# Tuning a minibinder against pyridoxamine 5'-phosphate oxidase

The target is pyridoxamine 5'-phosphate oxidase from Microlunatus endophyticus: MIRGYRPLSAVLSIVGVMPLSIHEREQFLAEPIWYDYEPGGVAWVLSRPESRKAKLISEAGRFTLLVRRATPTTRYVSIEGPVIDFGPSTEDEVRRMARRYLPRDAVEPYVDFARREHRIRMRPEHWLSSDLG

The starting design is a 69-residue minibinder: MKKVSKKSLEELLEVVKEQIKDTKEFIAYMIKRAKGGLTKDDYDDIRDQLLDVADFLEFVKRQEEKNEQ

Modelled complex:
Amino acid sequence: MIRGYRPLSAVLSIVGVMPLSIHEREQFLAEPIWYDYEPGGVAWVLSRPESRKAKLISEAGRFTLLVRRATPTTRYVSIEGPVIDFGPSTEDEVRRMARRYLPRDAVEPYVDFARREHRIRMRPEHWLSSDLG
Amino acid sequence: MKKVSKKSLEELLEVVKEQIKDTKEFIAYMIKRAKGGLTKDDYDDIRDQLLDVADFLEFVKRQEEKNEQ
Repeated sequence: MIRGYRPLSAVLSIVGVMPLSIHEREQFLAEPIWYDYEPGGVAWVLSRPESRKAKLISEAGRFTLLVRRATPTTRYVSIEGPVIDFGPSTEDEVRRMARRYLPRDAVEPYVDFARREHRIRMRPEHWLSSDLG
Repeated sequence: MKKVSKKSLEELLEVVKEQIKDTKEFIAYMIKRAKGGLTKDDYDDIRDQLLDVADFLEFVKRQEEKNEQ
């Protein structure tokens, strides 16, 4: 199937999660993650609540998603803001995420399989885009 | 039951390959930025990524097994 617009995984970045040593340019975590952007300007991810990324996000109360588009040129959009919701995901949320990354006929089987992760939602306050070519 | 086509199974394996590539790039980044070796937290982050890949591969395996039924 040609999906044409299959998103690449975003790079989750959490900067300044330690209050006394927060540095604007130092990243404490930079890892790949599936993401979605809801109508109305909310970005969100799924994570196991016991993961270090989920703990760091909870402590920082904020995170960044760096979204890369590789073709025709490398383009980045950085979306950063506060966490507005953090809790167990619903099947519909898992379904929406699966639709972005999986072939159509694998979506419902994935929803049936997936362990219940937590949804983490962020309201973007800062946007940067660049063509890093 | 809901069965995944053979073509879609091939696409699911491409997703696994993409996850492995992303994980490899993640590890390379961590090694490059480390000055005295990886920390315990760094190893935990790598392990979490590998577990996510393994879980997704298990999902794909189960879809192939359903096609046998």

The site has two characters. Target residues W34, L102, P103, A106, P109, Y110 and F113 form a largely nonpolar surface bordered by D105 and E117, while target E31, R48, R52 and K53 make a charged region. The binder lays its second helix across both, with further contacts from its first helix and N-terminal loop.

All structures and binding effects here are computed predictions, and none has been measured. Each mutant is built from the parent sequence, meaning the best design so far, and compared with it.

## 1. K7A/F59M

Following K7A/F59M, the target is predicted to be bound far worse than by the parent sequence. Binder position 7 has no lasting target contact either way. The binder's M59 meets target P109, Y110 and F113, just as F59 did, but a flexible chain may fit there less well than a flat ring.

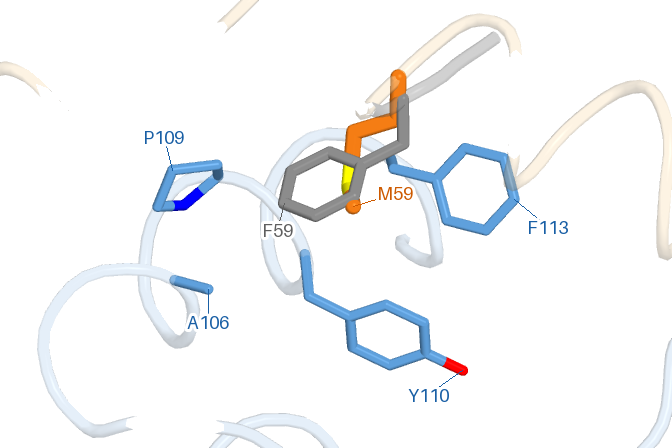
F59M beside target P109, Y110 and F113, with the old side chain gray, the new one orange and target residues blue. Each close-up shows one of several predicted models, with close polar atoms joined by dashes; a bond that most other predictions lack is treated as absent in the text.

## 2. E11V/F59M

With E11V/F59M, the modelled binder underperforms the parent sequence by a wide margin. Valine cannot make binder E11's salt bridge to target R3, but the mutant has no reliable placement from which to read contacts. Suspicion falls on the recurring F59M, although it is never tested alone.

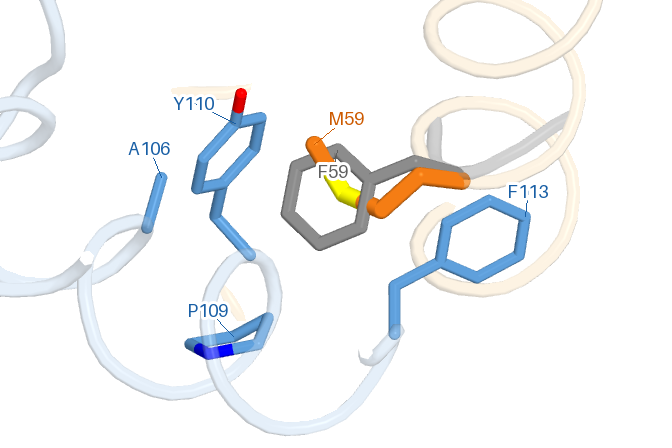
F59M with target A106, P109, Y110 and F113.

## 3. D44L/D55Y

The D44L/D55Y mutant is predicted to bind more strongly than the parent sequence. Binder D44 had no regular partner, whereas L44 rests against target R52. Binder position 55 trades a salt bridge to target R115 for packing on target R48 and F113, plus a hydrogen bond to target E117. Tyrosine's ring and hydroxyl plausibly suit this mixed surface, though either mutation could supply the gain. Both join the parent sequence.

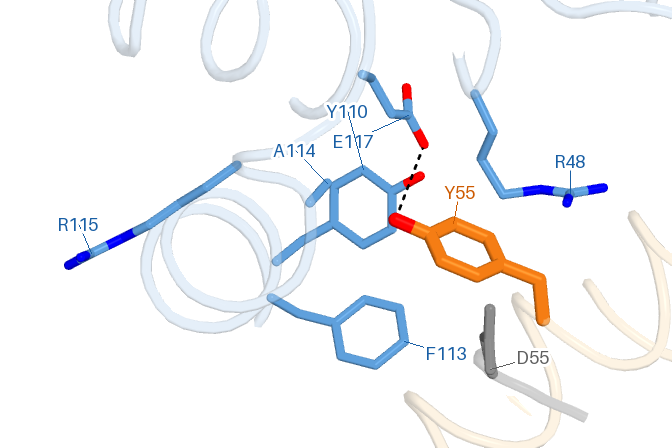
D55Y among target R48, F113, R115 and E117.

## 4. F56H/E58D

In the F56H/E58D mutant, the computed interaction is preserved. Binder H56 keeps target W34 and Y110, loses target L102 and adds a hydrogen bond to that Y110. The shorter binder D58 only grazes target F113. These changes may offset one another, and the parent sequence stays.

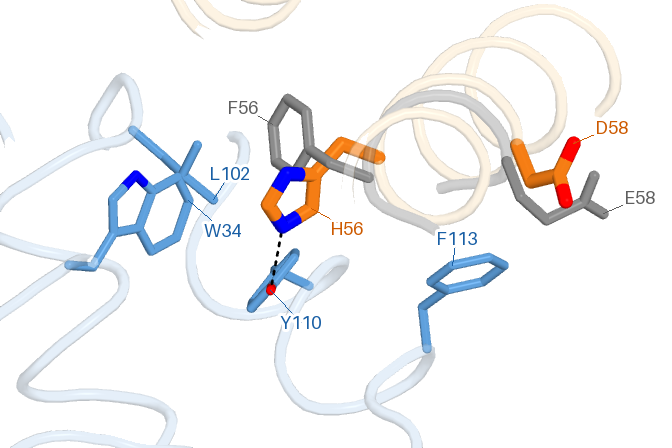
F56H/E58D near target W34, L102, Y110 and F113.

## 5. S8T/L51V

Applied to the parent sequence, S8T/L51V is predicted to be binding-neutral. Threonine retains a hydroxyl, so binder position 8 still hydrogen-bonds to target D105 and lies against target P103. Binder position 51 hardly reaches target R48 with either side chain. Neither mutation is kept.

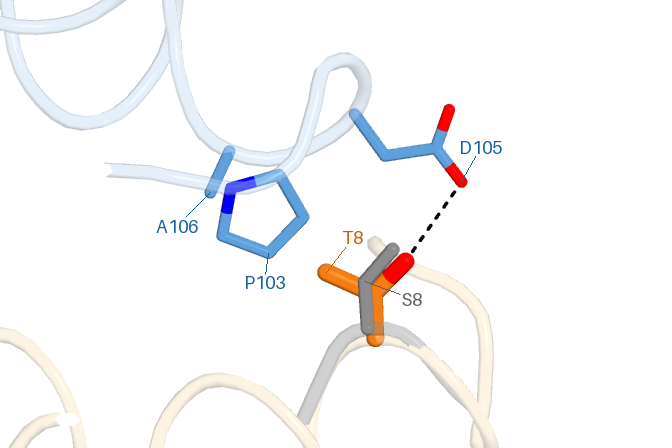
S8T beside target P103, D105 and A106.

## 6. D45L/D48N

Built from the parent sequence, D45L/D48N is predicted to be much the weaker binder. Binder L45 exchanges a salt bridge to target R52 for packing on target L29, R52 and L56. Binder N48 loses aspartate's salt bridge to target K53 and its hydrogen bonds to the target backbone at R52 and K53. The new packing apparently cannot replace those polar links.

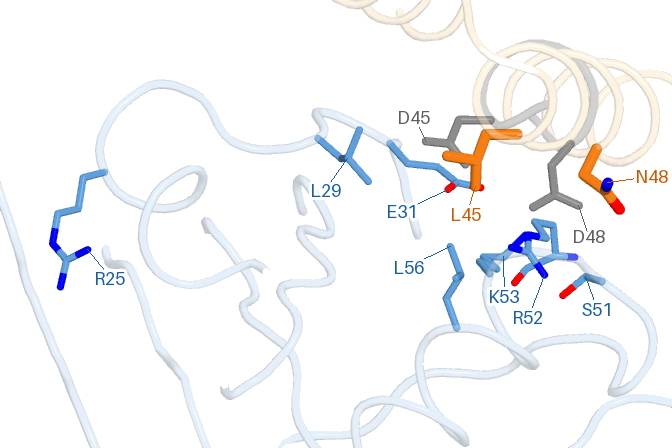
D45L/D48N with target L29, R52, K53 and L56.

## 7. D45N/Q63T

Following D45N/Q63T, the target is expected to be bound about as well as by the parent sequence, which is retained. Binder N45 replaces the salt bridge to target R52 with a hydrogen bond and also bonds to the backbone of target F28, suggesting that polarity is enough here. Binder position 63 only brushes target P109, before and after.

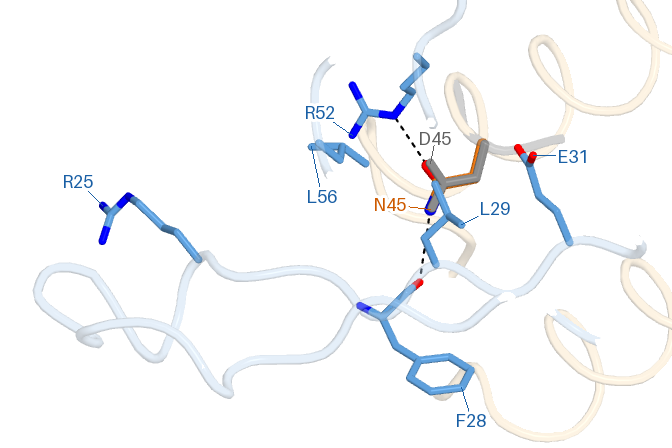
D45N near target F28, L29 and R52.

## 8. S8E/V15R

With S8E/V15R, predicted binding falls far below that of the parent sequence. Binder E8 puts a negative charge beside target D105, serine's former partner, and binder R15 puts a positive one beside target R6, where valine packed. Both find hydrogen bonds to the target backbone, but binder V4 and S5 lose contacts. Repulsion at either site could be responsible.

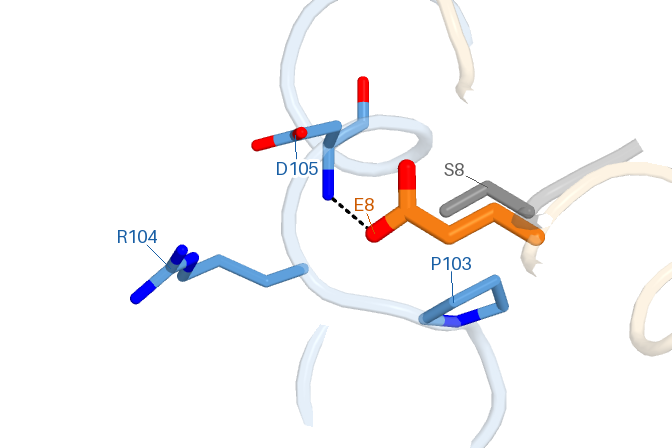
S8E beside target P103, R104 and D105.

## 9. Y29H/R62E

In the model, Y29H/R62E seems to bind about as strongly as the parent sequence. Binder Y29 touched target F28, while H29 spreads across target Q27, F28 and L29 and bonds to the backbone of the first. Binder position 62 leans on target F113 with either charge. The added contacts bring no evident gain, and neither mutation is adopted.

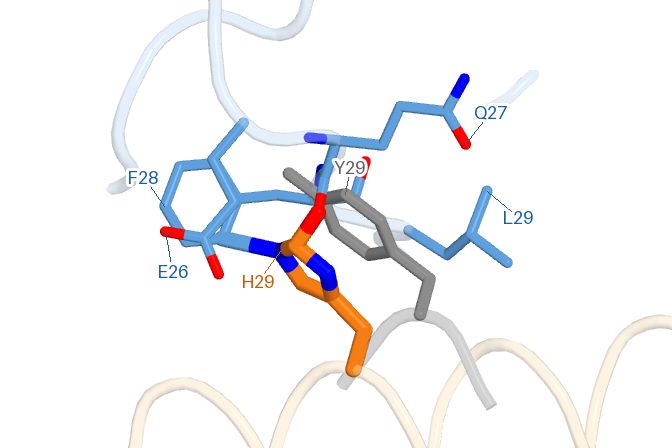
Y29H alongside target Q27, F28 and L29.

## 10. E11A/D48A

In the E11A/D48A mutant, the predicted interaction holds steady. Binder A11 nearly loses touch with target P103. Binder A48 still meets target R52 but gives up the backbone hydrogen bonds and the salt bridge to target K53. Relief of repulsion from target E31 may compensate. This hints that D45L, or the pairing, was the trouble in mutant 6. The parent sequence is unchanged.

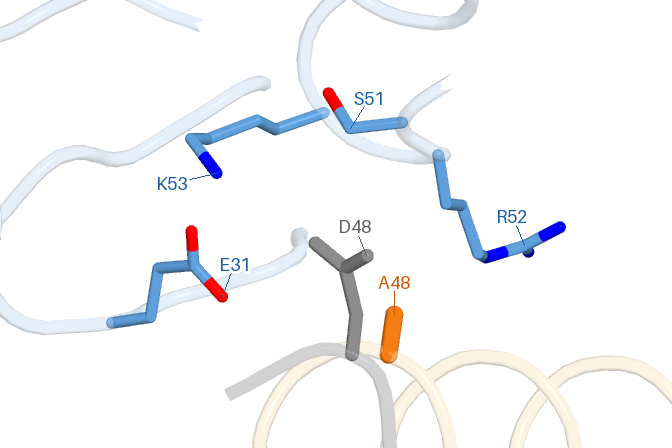
D48A with target E31, R52 and K53.

## 11. Y55Q/E58A

Applied to the parent sequence, Y55Q/E58A disfavors predicted binding. Binder Q55 lacks tyrosine's packing on target R48 and its hydrogen bond to target E117, and both new side chains scarcely reach target F113. Since shortening binder E58 was tolerated in mutant 4, the missing tyrosine is the likelier cause.

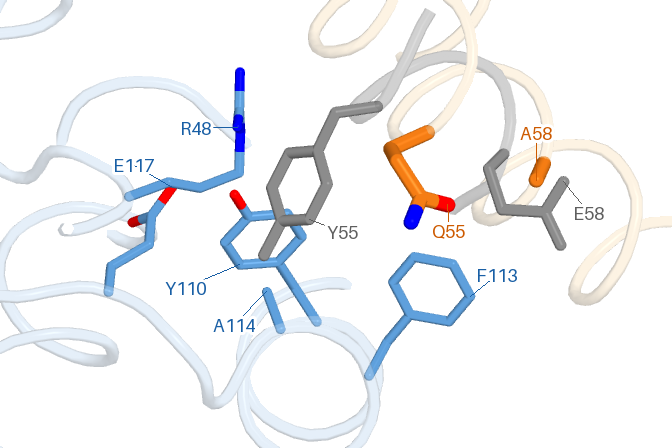
Y55Q/E58A near target R48, F113 and E117.

## 12. Q49R/L51D

The Q49R/L51D mutant, made from the parent sequence, is computed to be the stronger binder. Binder Q49 lay against target P32, whereas R49 lies along target E31 and hydrogen-bonds to the backbone of target A30. A positive charge may help where the binder's acidic residues crowd target E31. Binder position 51 still barely meets target R48, though its share is not isolated. Both mutations enter the parent sequence.

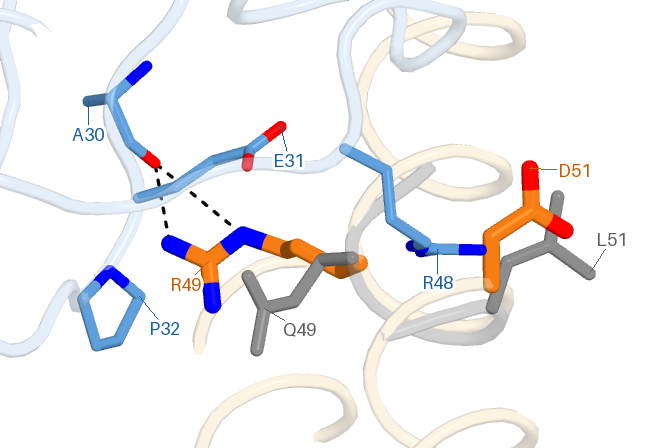
Q49R/L51D with target A30, E31, P32 and R48.

## 13. V15I/D48E

Following V15I/D48E, predicted binding matches that of the parent sequence. Binder I15 reaches target R6, which valine no longer contacts consistently. Binder E48 keeps aspartate's polar links and adds packing on target K53, but remains close to the like charge of target E31. Neither conservative change is carried forward.

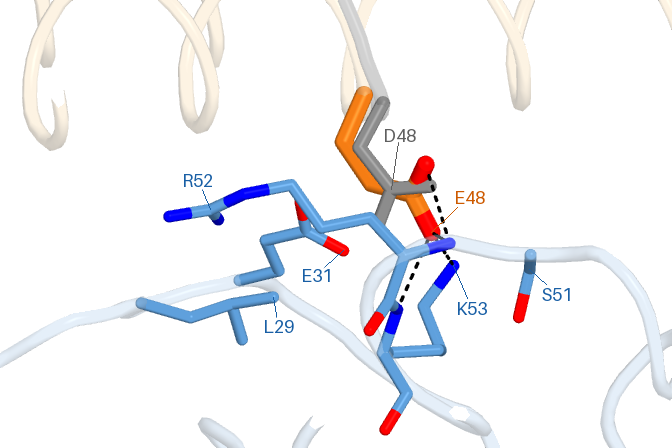
D48E among target E31, R52 and K53.

## 14. S8K/F59Y

With S8K/F59Y, the modelled binder greatly underperforms the parent sequence. Binder K8 loses serine's hydrogen bond to target D105, and binder V4 and S5 let go of that residue too. Binder Y59 keeps the ring's packing and bonds to the backbone of target A106. Bulk at binder position 8 would explain both this result and mutant 8, though the added hydroxyl may also carry a cost.

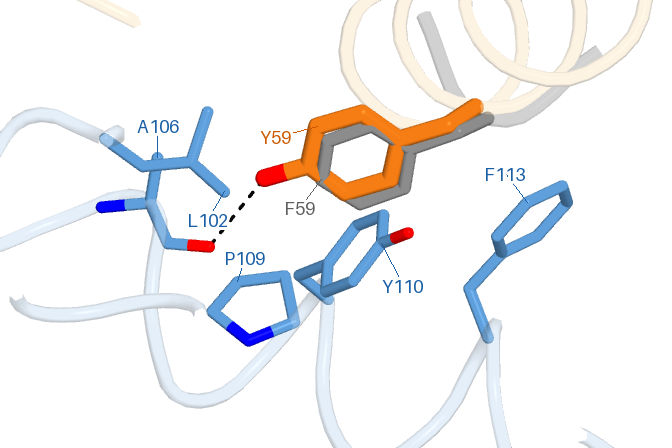
F59Y beside target A106, P109, Y110 and F113.

## 15. E11Y/L44F

The E11Y/L44F mutant is predicted to bind about as strongly as the parent sequence, which stays in place. Binder Y11 turns a glancing contact with target P103 into packing and hydrogen-bonds to target R6. Binder F44 covers target R52 as leucine did. Lost packing at binder L12 and F56 may cancel any benefit.

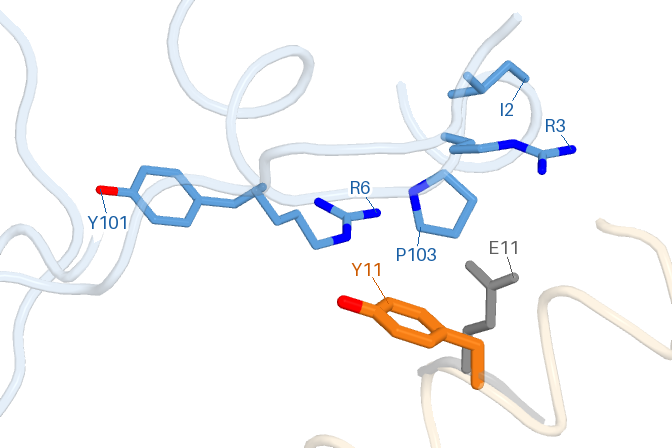
E11Y near target R3, R6 and P103.

## 16. D48F/Y55R

In the D48F/Y55R mutant, the computed interaction is sharply weakened. Binder F48 settles against target E50 and S51, abandoning the polar links to target R52 and K53. Binder R55 loses target F113 and E117 and brings a positive charge next to target R48. Repulsion and the lost tyrosine probably hurt, and the bulky phenylalanine may too.

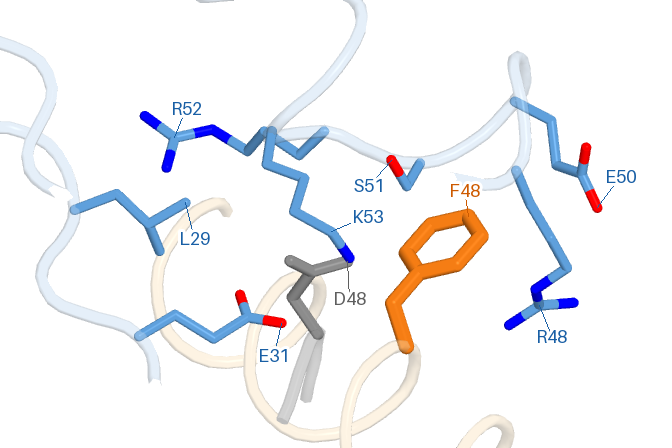
D48F with target E50, S51, R52 and K53.

## 17. E18S/F56L

Applied to the parent sequence, E18S/F56L is neutral for predicted binding and is not kept. Binder position 18 has no persistent contact either way. Binder L56 gives up the ring's contacts with target W34, L102 and Y110, while binder F59 gains target A106. The contacts do not clearly explain why this costs so little.

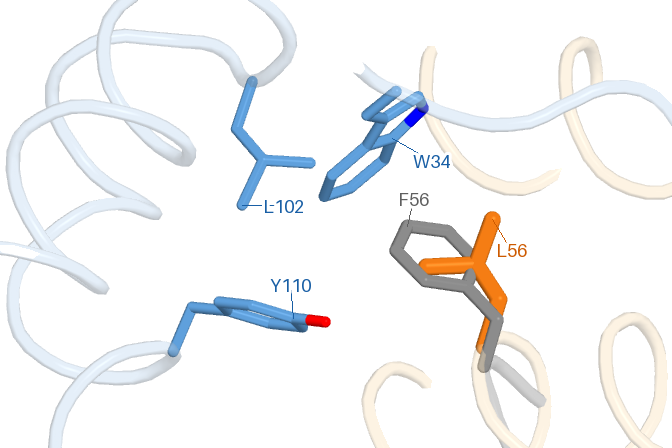
F56L near target W34, L102 and Y110.

## 18. L12Y/L44D

Built from the parent sequence, L12Y/L44D is predicted to be the weaker binder by far. Binder position 12 shifts from target P103 and A106 to target L102, and binder F56 loses target L102 and Y110, suggesting crowding by the tyrosine. Binder D44 forms a salt bridge to target R52, but it also reverses part of mutant 3, so either change may contribute.

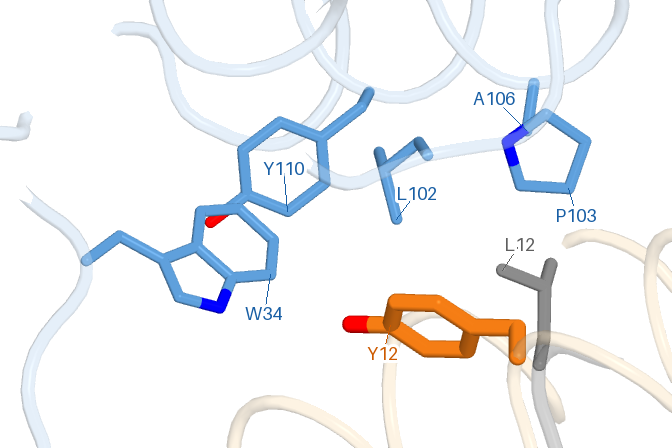
L12Y among target L102, P103, A106 and Y110.

## The final design

The best design carries D44L/Q49R/L51D/D55Y and is predicted to bind far better than the start, with a confidently modelled interface: MKKVSKKSLEELLEVVKEQIKDTKEFIAYMIKRAKGGLTKDDYLDIRDRLDDVAYFLEFVKRQEEKNEQ

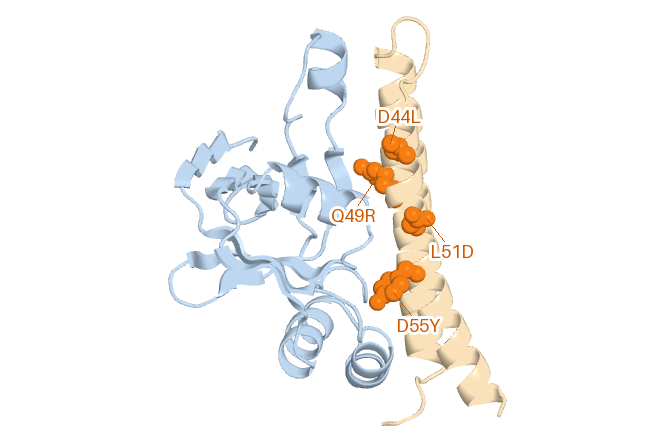
The final complex, with the target pale blue, the binder pale orange and the side chains that differ from the start as orange spheres.

## What this target wants from a binder

On the nonpolar surface, the predictions favor binder F59 against target P109, Y110 and F113, and binder Y55 spanning target R48, F113 and E117. Near target P103 and D105, they favor leucine at binder position 12 and a small hydroxyl side chain at binder position 8, with the N-terminal loop lying close.

In the charged region, they favor a hydrophobic residue at binder position 44 against target R52, aspartate or asparagine at binder position 45, and binder R49 (introduced with D51) beside target E31. Binder position 48 accepts aspartate, glutamate or alanine, and binder position 56 tolerates histidine or leucine, so a well-connected residue is not always essential.

Because the mutations come in pairs, individual blame remains an inference. Still, the predictions argue against methionine or tyrosine at binder position 59, long charged side chains at 8, a bulky ring at 12, leucine at 45 and giving up the tyrosine at 55. They also discourage placing new arginines beside the target's R6 or R48.